The target was a transcription elongation factor from Bacteroidota.

Target sequence: MDKLKLKDTLIALEKHHIDEAEMKYDDFLLGNLLDKTDVIDDDDQSHHRQSIEISDQLEEQAHVHLEHFKTIQNISFTAKTVVEPGAVVSVNGRCMVIAVSKPVFTIDGRKFIGISTNAPIYKELAGKKAGESFVFNGNNFKIETVY

Starting minibinder: NIFKLLEEAKELLEKAIEAAEEAKDEGLDAEKLDRLPDLFSEILRKALQIINALKTDPDISDEERAYVAEELKEVIEESSEVRRKAYQ

Every structure and every effect on binding here was a computational prediction, not a measurement.

The first step made three replacements in the binder, I to V at position 76, E to K at position 77 and R to K at position 84, and predicted affinity decreased. I76 had rested against target L29 and L30, while the other two only grazed the target. The variant could not be placed reliably, so no single replacement could be blamed. The starting design remained the template, meaning the best design so far.

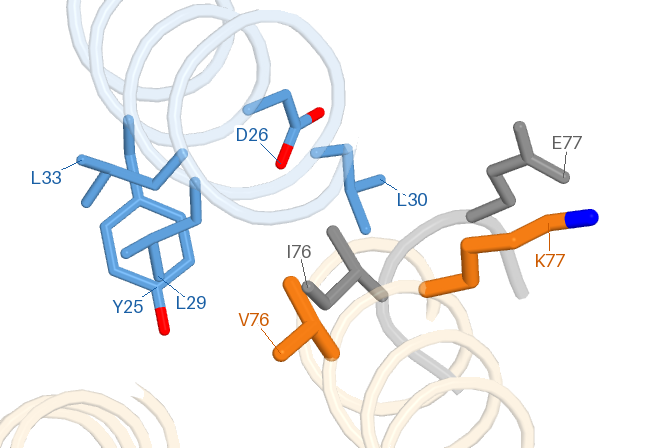
I to V at position 76 and E to K at position 77, with old side chains in gray, new ones in orange and target residues, including L29 and L30, in blue. These views use one predicted model apiece and draw its polar contacts as dashes; the discussion ignores those that don't recur across predictions.

Next came T to Y at position 56, which seemed not to matter for predicted binding. The threonine, on the binder's second helix, had leaned on target I40. The variant's pose was uncertain, leaving the tyrosine's contacts unknown, and the template stayed.

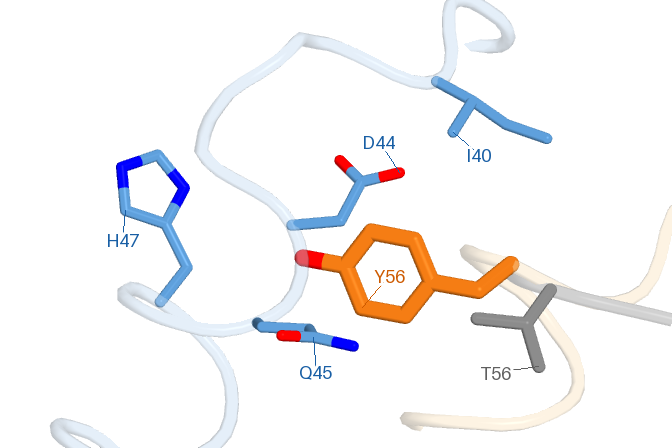
T to Y at position 56, with target I40, D44, Q45 and H47.

Then it was R to H at position 83, and the result was a looser predicted binder than the template. From the third helix, the arginine had formed salt bridges with target E22 and D26. No dependable pose emerged, but a shorter, mostly neutral histidine would presumably have struggled to serve those acids.

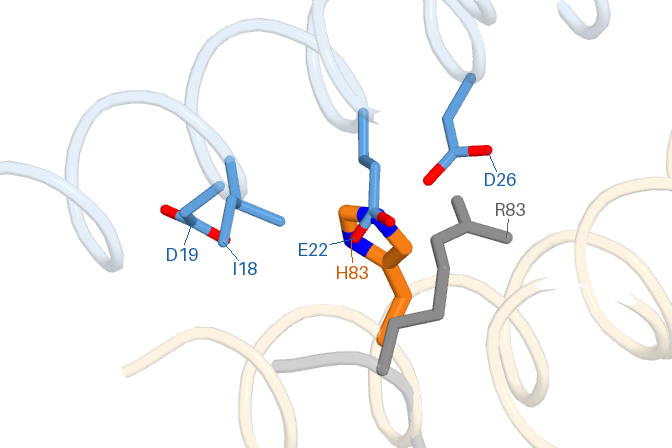
R to H at position 83, laid onto the earlier pose, with target D19, E22 and D26.

With L to H at position 44, the binder was predicted to grip the target far better. The leucine, on the second helix, had sat against target Y25 and L29. Histidine kept that packing and added a hydrogen bond to target D26, while binder A47 settled against L29. A ring with polar nitrogens apparently suited this border between a hydrophobic patch and an acid. This variant became the template.

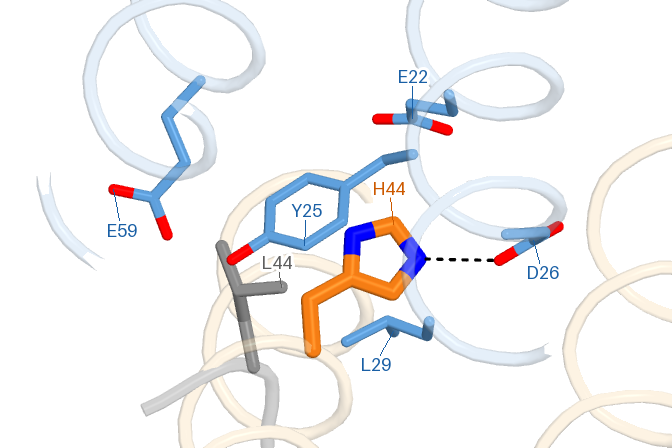
L to H at position 44, with target Y25, D26 and L29.

The next variant carried I to V at position 51, and its computed affinity about matched the template's. The smaller side chain, also on the second helix, still met target N32 and L33 but let go of L29. Binder I76 picked up L29, perhaps compensating. The template kept its isoleucine.

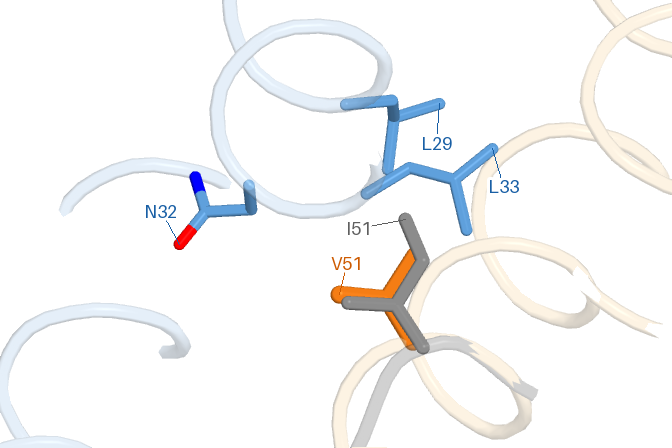
I to V at position 51, with target L29, N32 and L33.

Together, R to G at position 45, A to V at position 47 and N to H at position 52 seemed to hurt predicted binding badly. Along the second helix, glycine gave up the salt bridge to target E59, valine still met target L29, and histidine lost the hydrogen bond to target H48. Binder H44 also lost its hold on target D26 and L29. Those losses probably mattered, though the replacements could not be judged separately. None was kept.

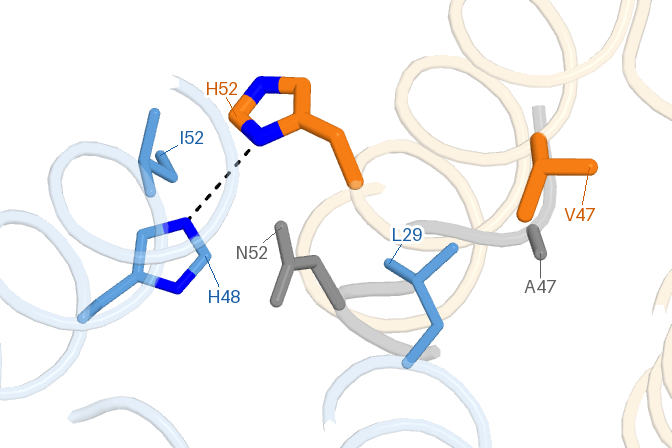
N to H at position 52 and A to V at position 47, with target L29, H48 and I52.

It was then the turn of R to N at position 84, which gave a binder modelled as about as tight as the template. Both side chains merely brushed target D19 from the third helix, so there was seemingly little to gain or lose. The template was unchanged.

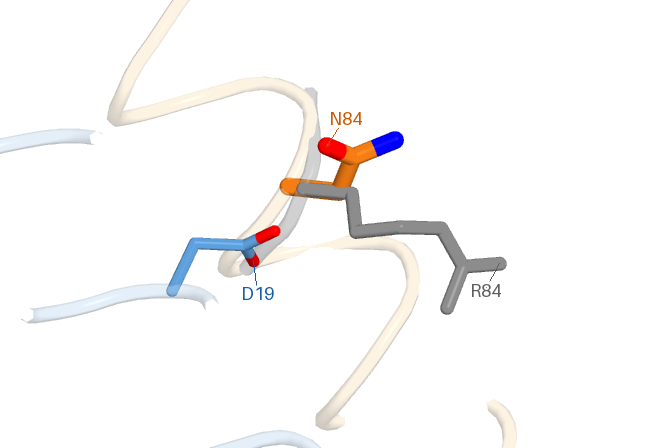
R to N at position 84, with target D19.

With D to T at position 34, P to F at position 37 and T to S at position 56, the binder's predicted grip was far better. All three lay on the second helix. Where proline had touched only target L66, phenylalanine covered A62, H63 and L66. Position 34 surrendered its salt bridge to target K70, position 56 lost a faint contact with target I40, and binder A30 came against target F69. The broad aromatic ring, perhaps helped by removing a proline from a helix, was the likeliest explanation, but no variant isolated it. All three entered the template.

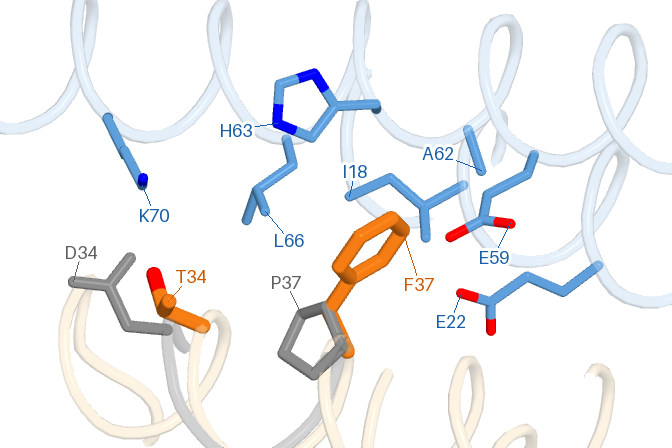
P to F at position 37 and D to T at position 34, with target A62, H63, L66 and K70.

For the variant with K to Q at position 55, expected affinity was roughly level with the template's. Near the end of the second helix, lysine had hydrogen-bonded to the backbone of target N32 and paired with target D35. Glutamine only skimmed that region, suggesting that those polar links added little. Lysine stayed.

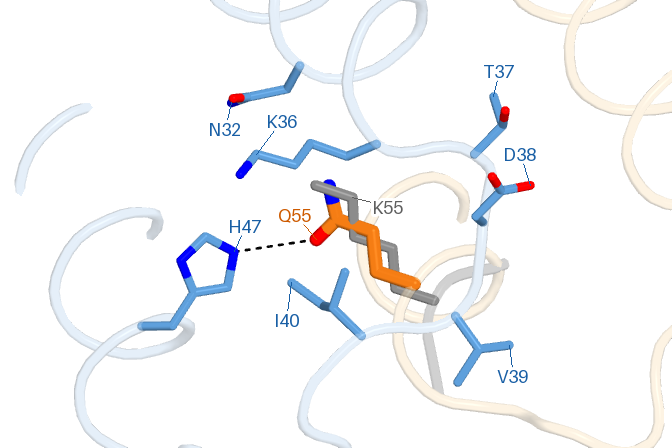
K to Q at position 55, with target N32, K36, D38, V39 and I40.

Replacing binder leucine, L to H at position 33, appeared to hurt modelled binding. Both side chains reached from the second helix to target L66 and F69, although binder A30 lost touch with F69. Histidine was probably too polar for this greasy patch, and unlike at position 44, it found no hydrogen-bond partner on the target. It was set aside.

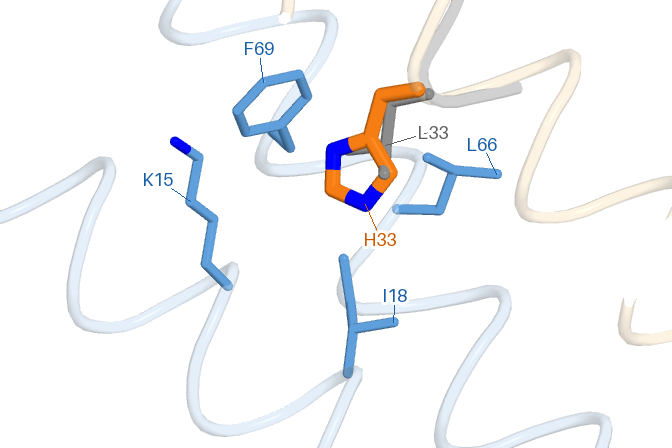
L to H at position 33, with target I18, L66 and F69.

Next under evaluation was E to I at position 22, and the binder was predicted to be about as tight as the template. This position, on the binder's first helix, made no lasting target contact with either side chain. The template stood.

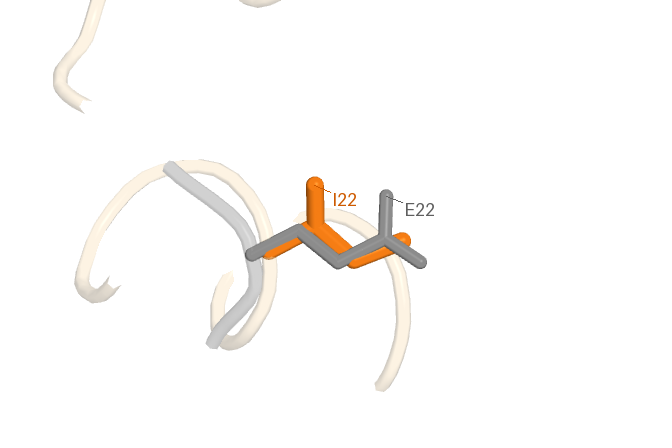
E to I at position 22, with no target residue near enough to draw.

With I to W at position 51, S to I at position 56 and S to K at position 80, the computed grip was worse. Tryptophan kept target L33 but traded L29 and N32 for S51, while position 56 stayed off the target. On the third helix, lysine exchanged serine's hydrogen bond to target D26 for packing there and a salt bridge to D27. Binder L48 and A69 also lost their packing, so the added bulk may have unsettled a close fit. The set was dropped.

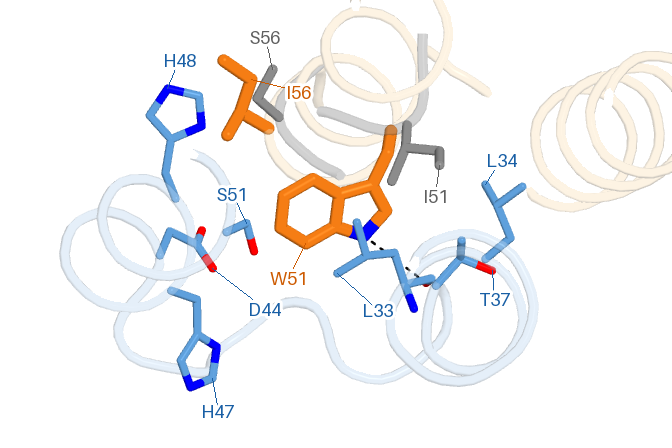
I to W at position 51 and S to I at position 56, with target L33, H48 and S51.

Another variant had K to M at position 55, and its predicted affinity was comparable to the template's. Methionine made no stable contact, the links to target N32 and D35 disappeared, and binder N52 lost its hydrogen bond to target H48. As with glutamine, this edge looked dispensable. The template did not change.

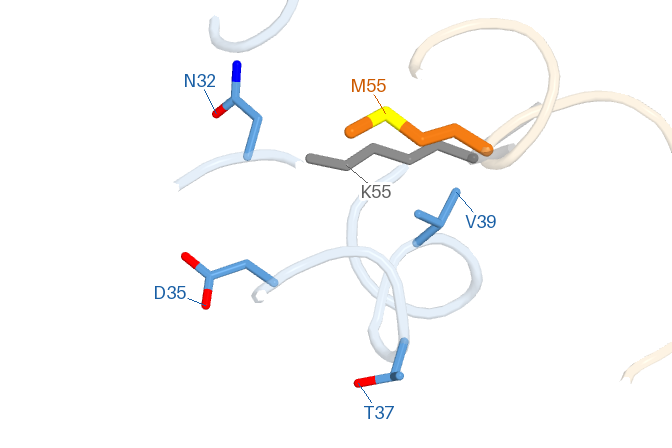
K to M at position 55, with target N32 and D35.

The combination of A to I at position 30, L to D at position 33 and F to I at position 40 seemed to weaken predicted binding. On the second helix, position 30 moved from target F69 to K70 and Q73, while position 40 still only grazed target E22. Aspartate gained a salt bridge to target K15 and kept F69, but lost L66. A charge on that hydrophobic patch was a plausible cost, though not one tested alone. Nothing was carried forward.

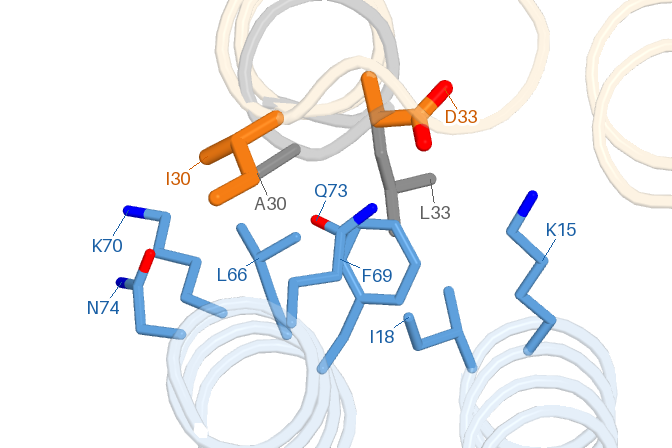
A to I at position 30 and L to D at position 33, with target K15, L66, F69, K70 and Q73.

Then it was Y to Q at position 87, yielding a binder predicted to be looser than the template. At the end of the third helix, tyrosine had lain against target I18 and D19, hydrogen-bonding to E22 and, through the backbone, to K15. Glutamine made only glancing contact with K15 and D19. The site apparently needed the ring's surface as well as a polar tip, and tyrosine stayed.

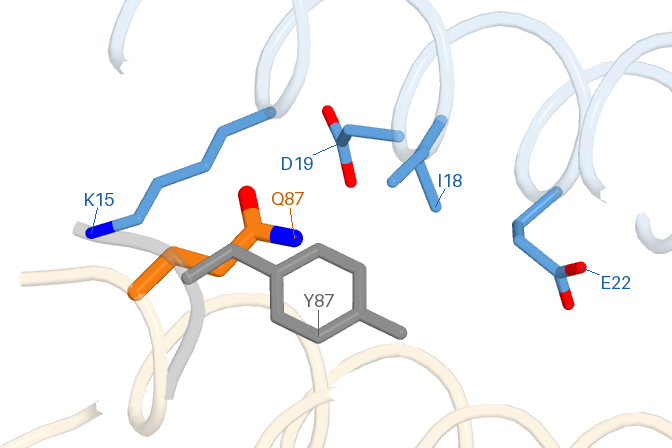
Y to Q at position 87, with target K15, I18, D19 and E22.

With L to M at position 33, the binder was expected to grip the target better. Methionine retained target L66 and F69 and also reached I18. Binder F37 met I18 too, and binder L28 gained a backbone hydrogen bond to target Q73, although binder A30 left F69 and binder N52 lost its bond to target H48. Unlike histidine or aspartate, methionine offered flexible, nonpolar reach, which probably suited the patch. This became the template.

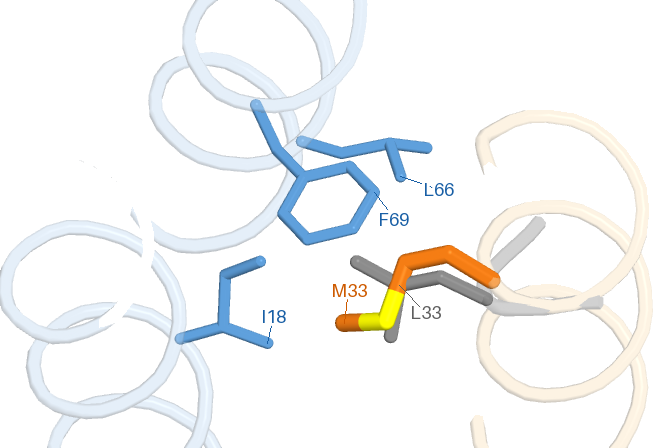
L to M at position 33, with target I18, L66 and F69.

A variant combined L to W at position 28, I to F at position 51 and I to R at position 76, and predicted affinity fell sharply. Tryptophan, in a binder loop, lost the backbone bond to target Q73, and phenylalanine traded target L29 for H48. Arginine bonded to the backbone of target D26 but brought a charge beside L29 and L30. Binder A69 and K73 lost their packing as well. Crowding around the target's leucines was a reasonable guess, with no single culprit established, and the template was retained.

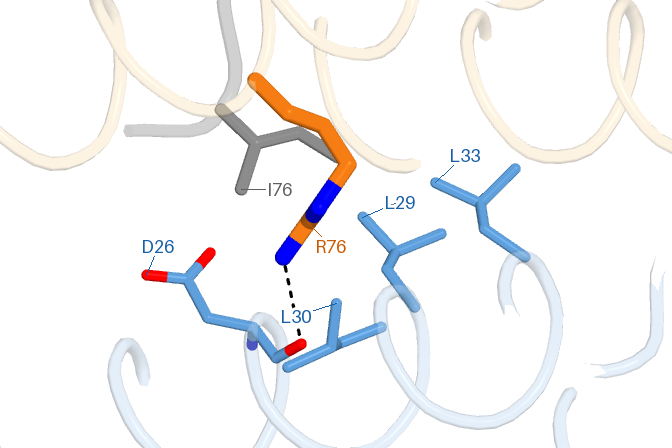
I to R at position 76, with target D26, L29, L30 and L33.

The best design overall therefore carried L to M at position 33, D to T at position 34, P to F at position 37, L to H at position 44 and T to S at position 56. It was predicted to bind far better than the start, with a confidently modelled interface.

Final sequence: NIFKLLEEAKELLEKAIEAAEEAKDEGLDAEKMTRLFDLFSEIHRKALQIINALKSDPDISDEERAYVAEELKEVIEESSEVRRKAYQ

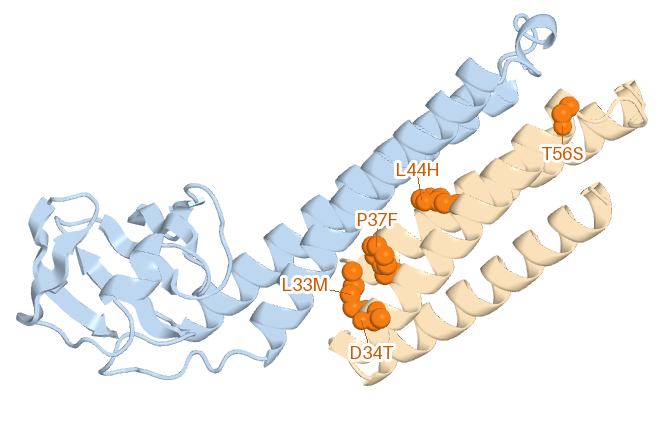
The whole final complex, with the target in pale blue, the binder in pale orange and side chains that differ from the start as orange spheres.

So what did this target want? The predictions favored an interface carried by the binder's second and third helices. Against target I18, L66 and F69, they favored a flexible, nonpolar methionine at position 33 and probably an aromatic ring at 37. At position 44, they favored histidine, able to pack against target Y25 and L29 while hydrogen-bonding to D26. They also favored keeping arginine at 83, facing the target acids D19, E22 and D26, and tyrosine at 87, combining packing with a hydrogen bond.

Around target L29, L30 and L33, the better-predicted designs kept modest aliphatic side chains at binder positions 51 and 76. Bulky rings at 51, arginine at 76, lysine at 80 and glycine at 45 appeared only in losing combinations, making them suspects to avoid. The predictions more directly discouraged polarity at 33, histidine at 83 and glutamine at 87, while the single replacements tried at binder positions 22, 55, 56 and 84 made little difference.